The target is an anti-sigma factor antagonist from Dactylosporangium, or possibly one domain of it. Its binding site is largely helical, with hydrophobic side chains bordered by charged ones.

Target sequence: MTDGIATGTVGGCVVVTPTGALDVATSPELHSLLHQTLDDGETRLVLDLSQVDFIDSTALRVLVSIHKRLREGGGFAVVCPHARIRRIFDLTALDRVLTLTDTVDEALEALSRPQP

Starting design, a 79-residue minibinder: SPERARRGIMQLYFVLKRNPPALEAEKERILAGMPPAEARELRAELDYFLAHKEAFRRVMDVVHAELRRENGGEEEENQ

A model of the two together, with the target as the first chain:
């Protein structure tokens, strides 16, 4: 039941690419997909928001829940090239919690390095 | 980056938690202490927060709990 969200494995990371709006109507599906991916044993996850044109606080809560699951022994990066969307992270200080990058390649690089 | 907006929103977040009826007054207090052009830009950001305040509060509760946990871990290093 996740047809509107593309997934794939690149460089040892699962890359998840939703399209369109992430709001109260669509965030439950994303939440279920991301947590199932982690339940299946994946430990490095990239959420690619480059195809997302709107995000609200419901979606932000999903991202925090994934961060909490992966901060101990895993990796989570969020690709967010659009300044309009990135501003929402800035306003809530979520940019201080999450690893935000402009591209998938940067996210993969961030997750492939040994932890400093 | 909008560091000023972040600080103002933090101030409103604490008022929202403690004394919600005072939110508009606190917004005006924040804006009164700065040059008009800067106040205009900040007002837009504060109004956006207030329009979605319950949703922002829920996210910020989690964010601040996470930031406190990370800082607490560093402070728990043996002194």
């Amino acid at each position: 039941m996740t047809d509107g969200i593309a997934t794939g494995t690149v460089g040892g990371c699962v890359v998840v690419t939703p399209t369109g709006a992430l709001d109260v109507a669509t965030s439950p599906e994303l939440h279920s997909l991301l947590h199932q991916t982690l339940d299946d044993g994946e430990t490095r996850l990239v959420l690619d928001l480059s195809q997302v044109d709107f995000i609200d606080s419901t979606a932000l809560r999903v991202l925090v829940s994934i961060h909490k699951r992966l901060r101990e022994g895993g990796g989570f990066a969020v690709v967010c090239p659009h300044a309009r969307i990135r501003r929402i992270f800035d306003l809530t200080a979520l940019d201080r919690v999450l690893t935000l990058t402009d591209t998938v390649d940067e996210a993969l690089e961030a997750l492939s390095r040994p932890q400093p | 980056s909008p560091e000023r907006a972040r600080r103002g929103i933090m101030q409103l977040y604490f008022v929202l938690k403690r004394n919600p009826p005072a939110l508009e007054a606190e917004k005006e207090r924040i804006l009164a202490g700065m040059p008009p052009a800067e106040a205009r830009e900040l007002r837009a950001e504060l109004d956006y927060f207030l329009a979605h305040k319950e949703a922002f509060r829920r996210v910020m509760d989690v964010v601040h709990a996470e930031l406190r946990r990370e800082n607490g871990g560093e402070e728990e290093e043996n002194q």

At the start, binder helix 1 meets target D90, L91 and D95, while helix 3 forms a salt bridge with target R87. Helix 4 lies across target L60, V64, T92, L94 and V97 and reaches R71. All structures here are modelled, so read every effect on binding as a prediction rather than a measurement. Each round makes one or two replacements in the binder and is compared with the parent, the best design so far.

## Round 1

Q: What does P2S+M60N do?

A: The predicted effect is negative, and the parent stays. Binder P2 in helix 1 only grazes target D90, whereas M60 in helix 4 rests against target T92. A shorter, polar asparagine may lose that packing, but the variant cannot be placed reliably on the target, and neither replacement is tested alone.

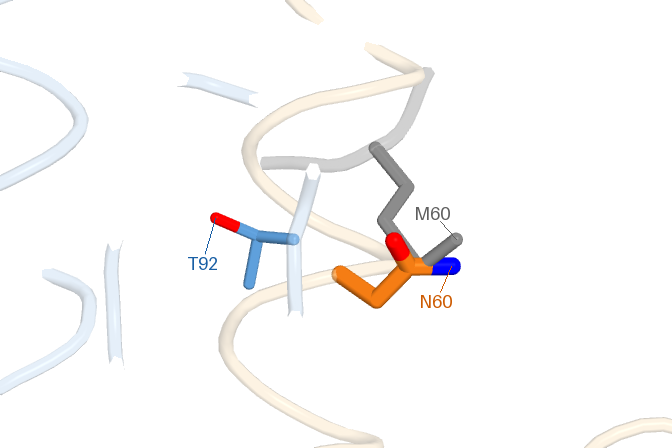
M60N beside target T92, with the old side chain gray, the new one orange and the target residue blue. The close-ups each come from a single predicted structure, whose polar contacts are dashed; a bond that most other predictions lack is treated as absent in the text.

## Round 2

Q: How does E66W+R69Q, in helix 4, fare?

A: The modelled interface deteriorates, so the pair is dropped. In the parent, E66 touches target H67 and forms a salt bridge with R71. Binder R69 pairs with target E72, though it also sits near the like-charged R71. The replacements remove both charges and add a bulky ring. Without a dependable model of the complex, it is unclear which change matters.

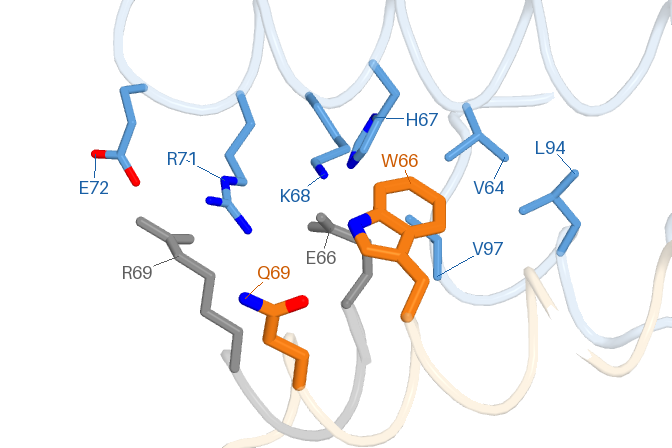
E66W+R69Q with target residues including H67, R71 and E72.

## Round 3

Q: What follows from R6T+E66R?

A: This pair has a negative predicted effect and is not kept. Binder R6 in helix 1 hydrogen-bonds to the backbone of target D90 and pairs with D95. Threonine is probably too short to do either, and arginine at binder position 66 may repel target R71. Both ideas are tentative, since the variant's placement is uncertain.

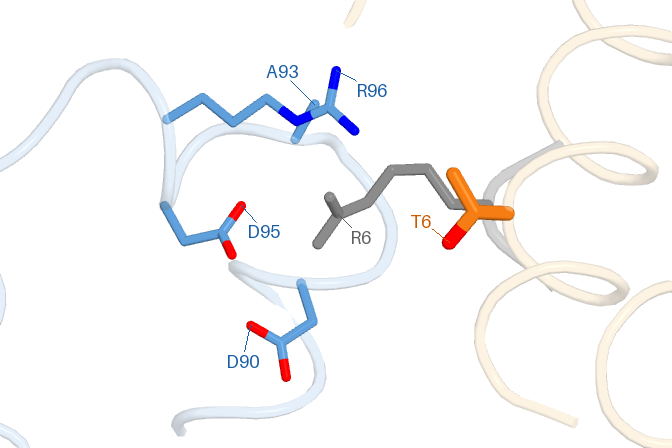
R6T laid onto the parent's pose, near target D90, D95 and R96.

## Round 4

Q: What happens with I9K+V59W?

A: The modelled interface deteriorates, leaving the parent in place. Binder I9 in helix 1 lies against target L91, and V59 in helix 4 against target L60 and R61. Lysine brings charge to a hydrophobic contact, while tryptophan may crowd a space suited to valine. No reliable bound arrangement emerges to confirm either explanation.

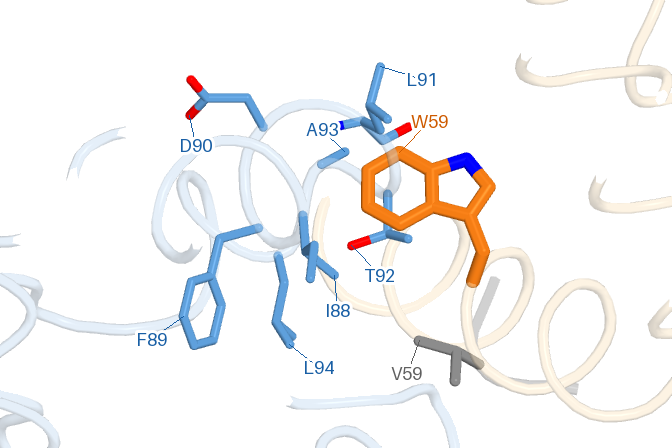
V59W overlaid on the parent's pose, with target residues I88 through L94.

## Round 5

Q: How does I9L+E66K compare with the parent?

A: Its predicted effect is negative, and it is set aside. Leucine keeps the hydrophobic character that binder I9 offers target L91, but lysine reverses the charge facing target R71. The reversal looks the more disruptive change, although the variant's contacts are unresolved and leucine's different shape could also matter.

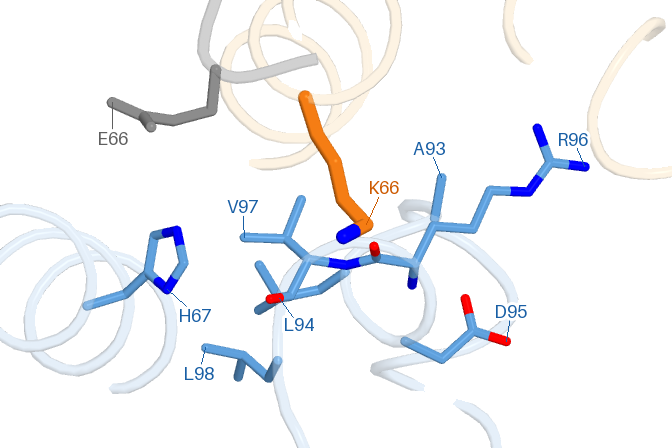
E66K on the parent's pose, with target residues including H67, R96 and V97.

## Round 6

Q: What is the effect of E66F+L67V?

A: The modelled interface deteriorates, and neither replacement is retained. Binder L67 in helix 4 reaches target V97, which a shorter valine might miss. Phenylalanine, meanwhile, puts a rigid ring where binder E66 meets target H67 and R71. The new complex is too uncertain to show how either fits.

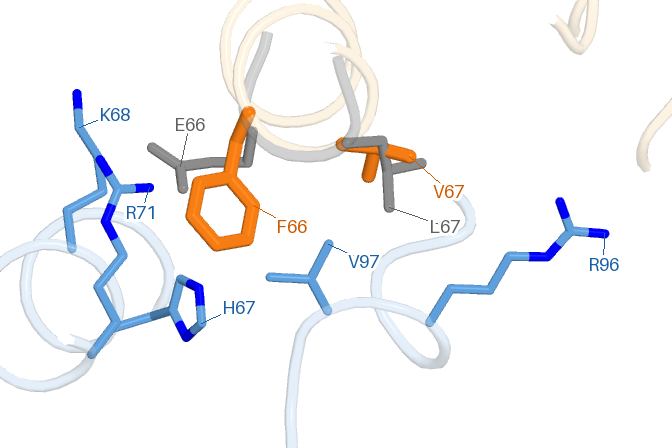
E66F+L67V superimposed on the parent's pose, near target H67, R71, R96 and V97.

## Round 7

Q: Where does I9K+E66V lead?

A: To a negative predicted effect, so the parent stands. Lysine again replaces the binder's hydrophobic contact with target L91. Valine cannot pair with target R71, and its branched shape is less favorable in a helix. The variant has no trustworthy placement, so the cost cannot be assigned to one position.

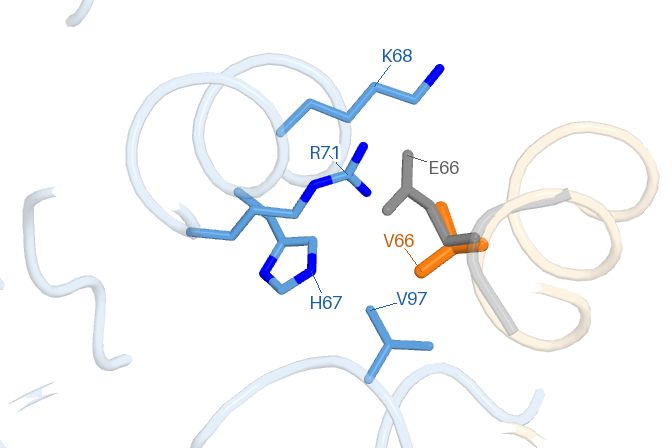
E66V with target H67, K68, R71 and V97.

## Round 8

Q: What does Y48I do alone?

A: The predicted effect is neutral, and the parent is retained. Binder Y48 in helix 3 only brushes target I88 and L91, and isoleucine makes no consistent contact. In this parent, the position seems to contribute little with either side chain.

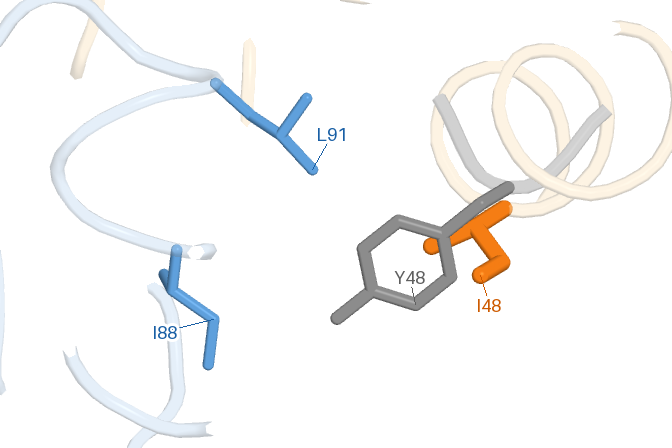
Y48I with target I88 and L91.

## Round 9

Q: How does the design respond to I9Y+F56Q?

A: Its modelled interface deteriorates, and the pair is discarded. In the parent, I9 and the helix 4 residue F56 cover the neighboring target residues L91 and T92. Tyrosine may be too large at the first position, and glutamine gives up hydrophobic surface at the second. These remain inferences, as the variant finds no convincing position on the target.

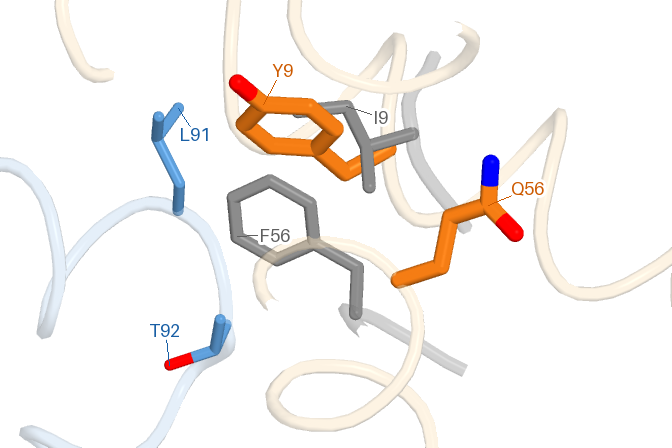
I9Y+F56Q laid onto the parent's pose, beside target L91 and T92.

## Round 10

Q: What comes of R6L+R69V?

A: The predicted effect is negative, so both arginines stay. Nonpolar side chains cannot reproduce their salt bridges to target D95 and E72, or the hydrogen bond to target D90. The variant's own contacts are unknown. Together with round 3, this suggests that binder R6 is useful, though neither round isolates it.

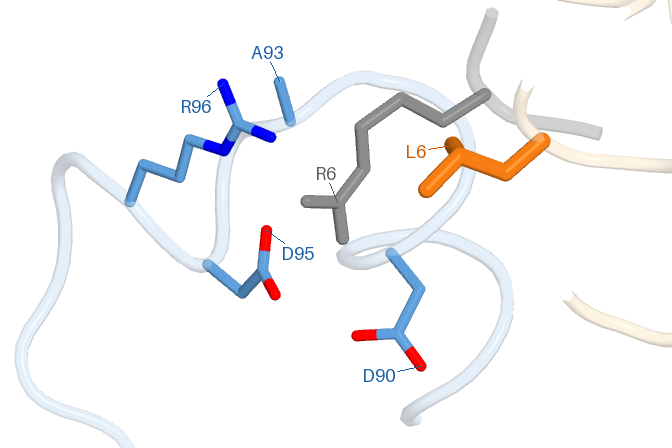
R6L on the parent's pose, with target D90, A93, D95 and R96.

## Round 11

Q: What about the single replacement V59Q?

A: The modelled interface deteriorates, and valine is kept. Binder V59 nestles against target L60 and R61, while the glutamine variant cannot be positioned with confidence. Here the loss traces to one position, which probably needs a compact, nonpolar side chain: an amide is costly to bury without hydrogen-bond partners.

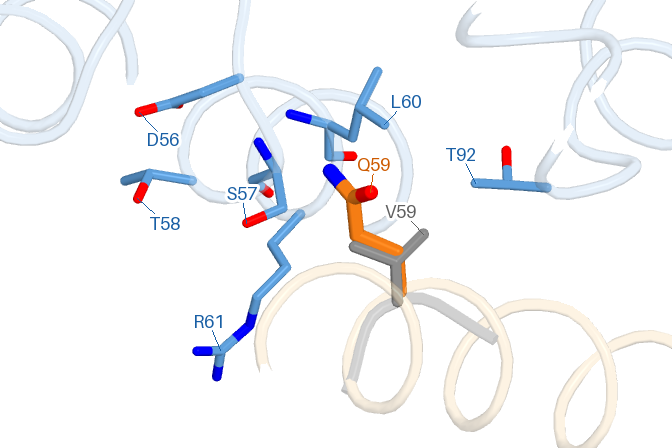
V59Q overlaid on the parent's pose, with target residues including S57, L60 and R61.

## Round 12

Q: How does P2L+A5Q, in helix 1, fare?

A: The modelled interface improves greatly, and this variant becomes the parent. Binder P2 and A5 hardly reach the target. Now L2 lies against target D90 and L91, while Q5 touches L91 and hydrogen-bonds to target R87. The longer side chains appear to close a gap, though their separate contributions are unknown.

Elsewhere, binder R6 and L42 gain contact with target L91, and binder E41 gains a backbone hydrogen bond with R87. Binder F56, E66 and R69 lose contacts with target T92, H67 and E72, respectively.

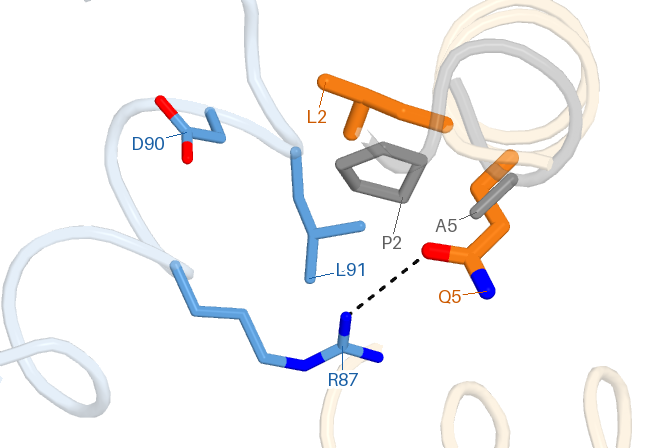
P2L+A5Q with target R87, D90 and L91.

## Round 13

Q: What does E45Y, in helix 3, change?

A: The predicted effect is strongly positive, and Y45 is carried forward. Glutamate forms a salt bridge with target R87 and touches L91, whereas tyrosine spreads across target R87, I88 and L91. Binder E41 takes over the salt bridge in place of its backbone hydrogen bond, so the design plausibly gains packing while still satisfying the arginine.

Binder Y48 also shifts from target D56 to F54, binder A55 meets target T58, and binder L42 draws away from L91.

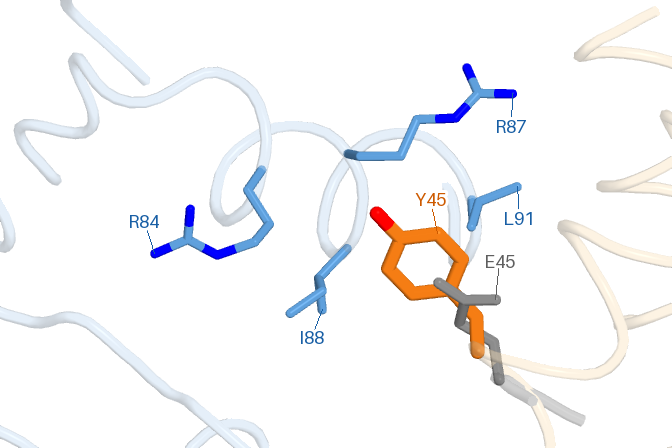
E45Y with target R84, R87, I88 and L91.

## Round 14

Q: What results from L42F+V62E?

A: The modelled interface deteriorates, so the parent remains. Binder position 42 in helix 3 only skims target L91 with either residue. In helix 4, E62 keeps valine's contact with target V64 and adds packing and a salt bridge with K68, while binder Y48 regains target D56. These contacts do not explain the decline, a reminder that an added salt bridge guarantees nothing.

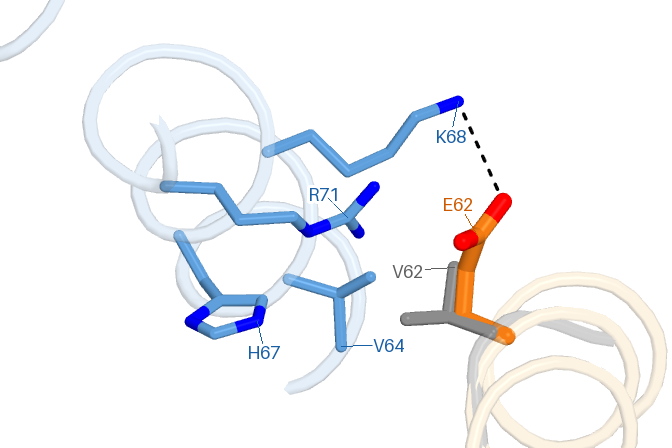
V62E with target V64, H67, K68 and R71.

## Round 15

Q: What happens with F49L?

A: The predicted effect is positive, making this the new parent. In binder helix 3, leucine preserves the backbone hydrogen bond with target S57 and the packing against T92, but loses phenylalanine's contacts with target I88 and L91. The smaller residue may let the surfaces settle together more easily, though the contacts alone do not account for the gain.

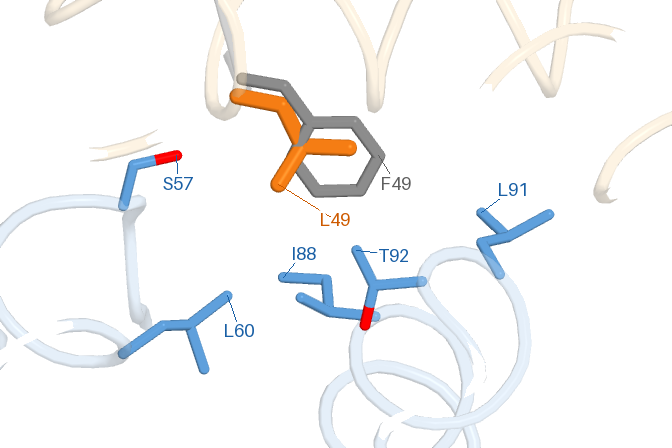
F49L with target S57, L60, I88, L91 and T92.

## Round 16

Q: How does E66L compare with the parent?

A: The modelled interface holds about level, and leucine is not adopted. In this parent, E66 hydrogen-bonds to target H67, pairs with R71 and touches V97. Leucine gives up the polar bonds and lies against target R96 and V97. The trade looks even, suggesting that the salt bridge is dispensable here.

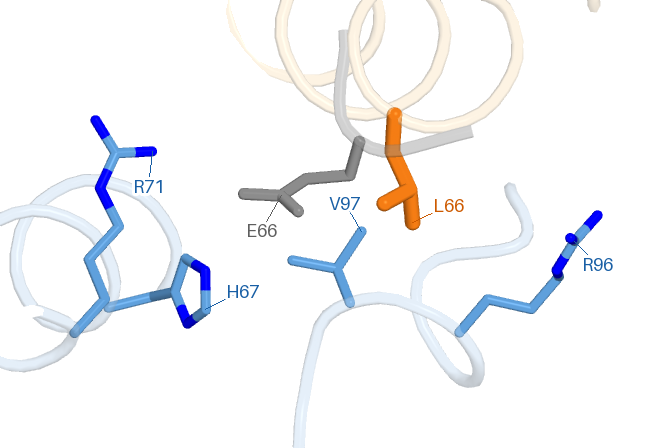
E66L with target H67, R71, R96 and V97.

## Round 17

Q: What does Y48I+E66Q do?

A: The modelled interface improves, and both replacements enter the parent. Binder I48 keeps tyrosine's contact with target F54 and adds D56. Binder Q66 leaves target H67 and R71 to rest against R96 and V97, and binder R6 picks up target A93.

Neither replacement can take sole credit. Y48I is neutral in round 8, but in that earlier parent the position hardly engages the target, so the result need not carry over.

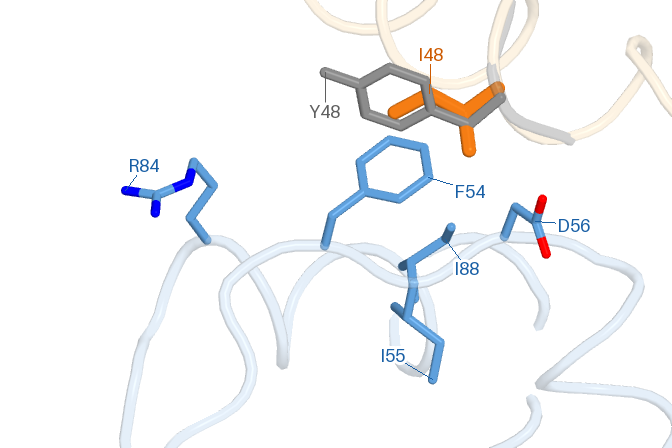
Y48I with target F54, I55, D56, R84 and I88.

## Round 18

Q: What is the effect of A25E+R58E?

A: The predicted effect is roughly neutral, so the parent is unchanged. Binder position 25 in helix 2 has no lasting target contact before or after. In helix 4, E58 keeps arginine's packing against target R61 and adds a salt bridge to it. Competition from water may leave that pairing with little net value.

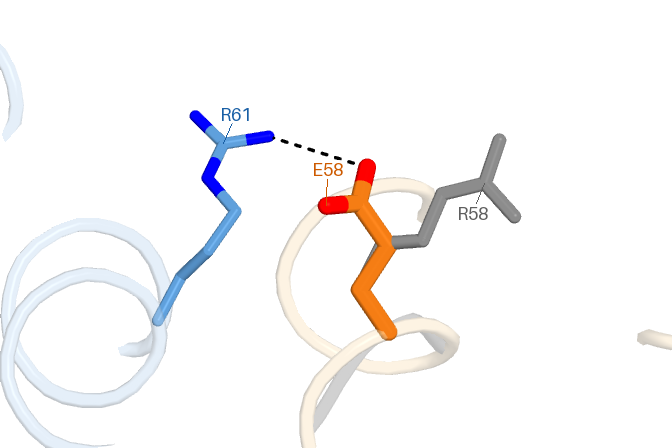
R58E beside target R61.

## Round 19

Q: What follows from Q66Y+E70W?

A: The modelled interface deteriorates sharply, and the pair is rejected. In the parent's helix 4, Q66 lies against target R96 and V97, and E70 forms a salt bridge with R96. Two large rings may crowd this edge while removing the arginine's partner. The variant has no dependable bound structure, so the cause stays open.

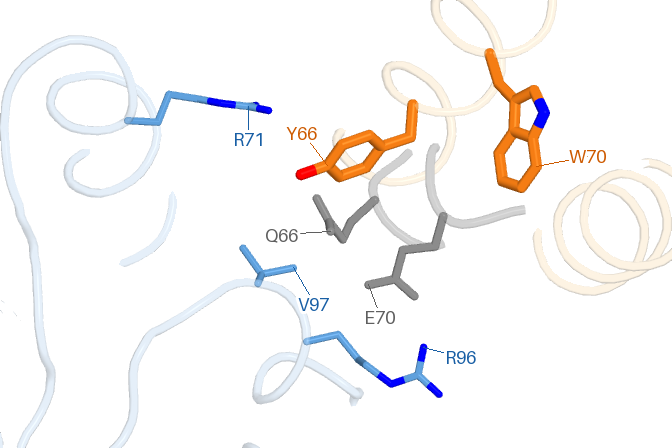
Q66Y+E70W laid onto the parent's pose, near target R71, R96 and V97.

## The resulting design

The best design overall comes from round 17. It carries P2L+A5Q+E45Y+Y48I+F49L+E66Q, and its interface is modelled with confidence and predicted to be far better than the starting one.

Final sequence: SLERQRRGIMQLYFVLKRNPPALEAEKERILAGMPPAEARELRAYLDILLAHKEAFRRVMDVVHAQLRRENGGEEEENQ

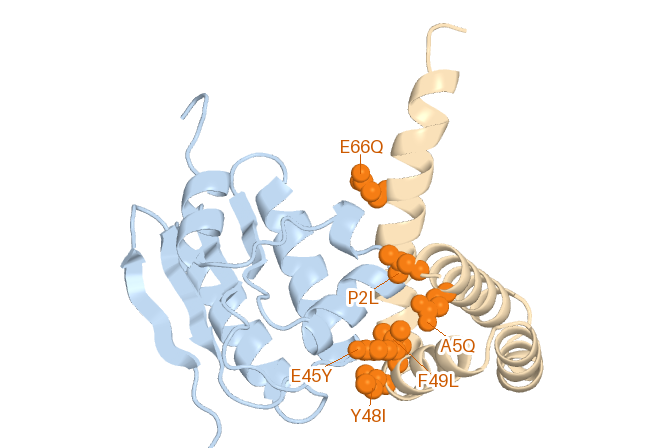
The whole final complex, with the target pale blue, the binder pale orange and the side chains that differ from the start as orange spheres.

## What the target wants from a binder

The predictions favor close coverage of target R87 through L91, where both large gains arise. Binder L2 and I9 supply aliphatic packing, Q5 a hydrogen bond and Y45 a broad aromatic face. Nearby, medium-sized hydrophobic residues suit binder positions 48, against target F54 and D56, and 49, against target T92 and, in the final model, I88.

Along helix 4, the models favor nonpolar V59, M60, V62 and V63 over target L60, V64 and T92 through L94, with the clearest evidence for V59. Binder position 66 needs no charge in the later designs, where glutamine or leucine fits against target R96 and V97. Around the rim, binder R6, E41 and E70 complement the charges of target D95, R87 and R96, respectively.

The predictions argue against polar glutamine at binder position 59. Less certainly, because the evidence comes from paired replacements, they also discourage removing R6, placing lysine at 9, putting positive or aromatic residues at 66, and putting tryptophan at 70. Overall, they favor well-fitted packing over extra salt bridges to target R61 or K68.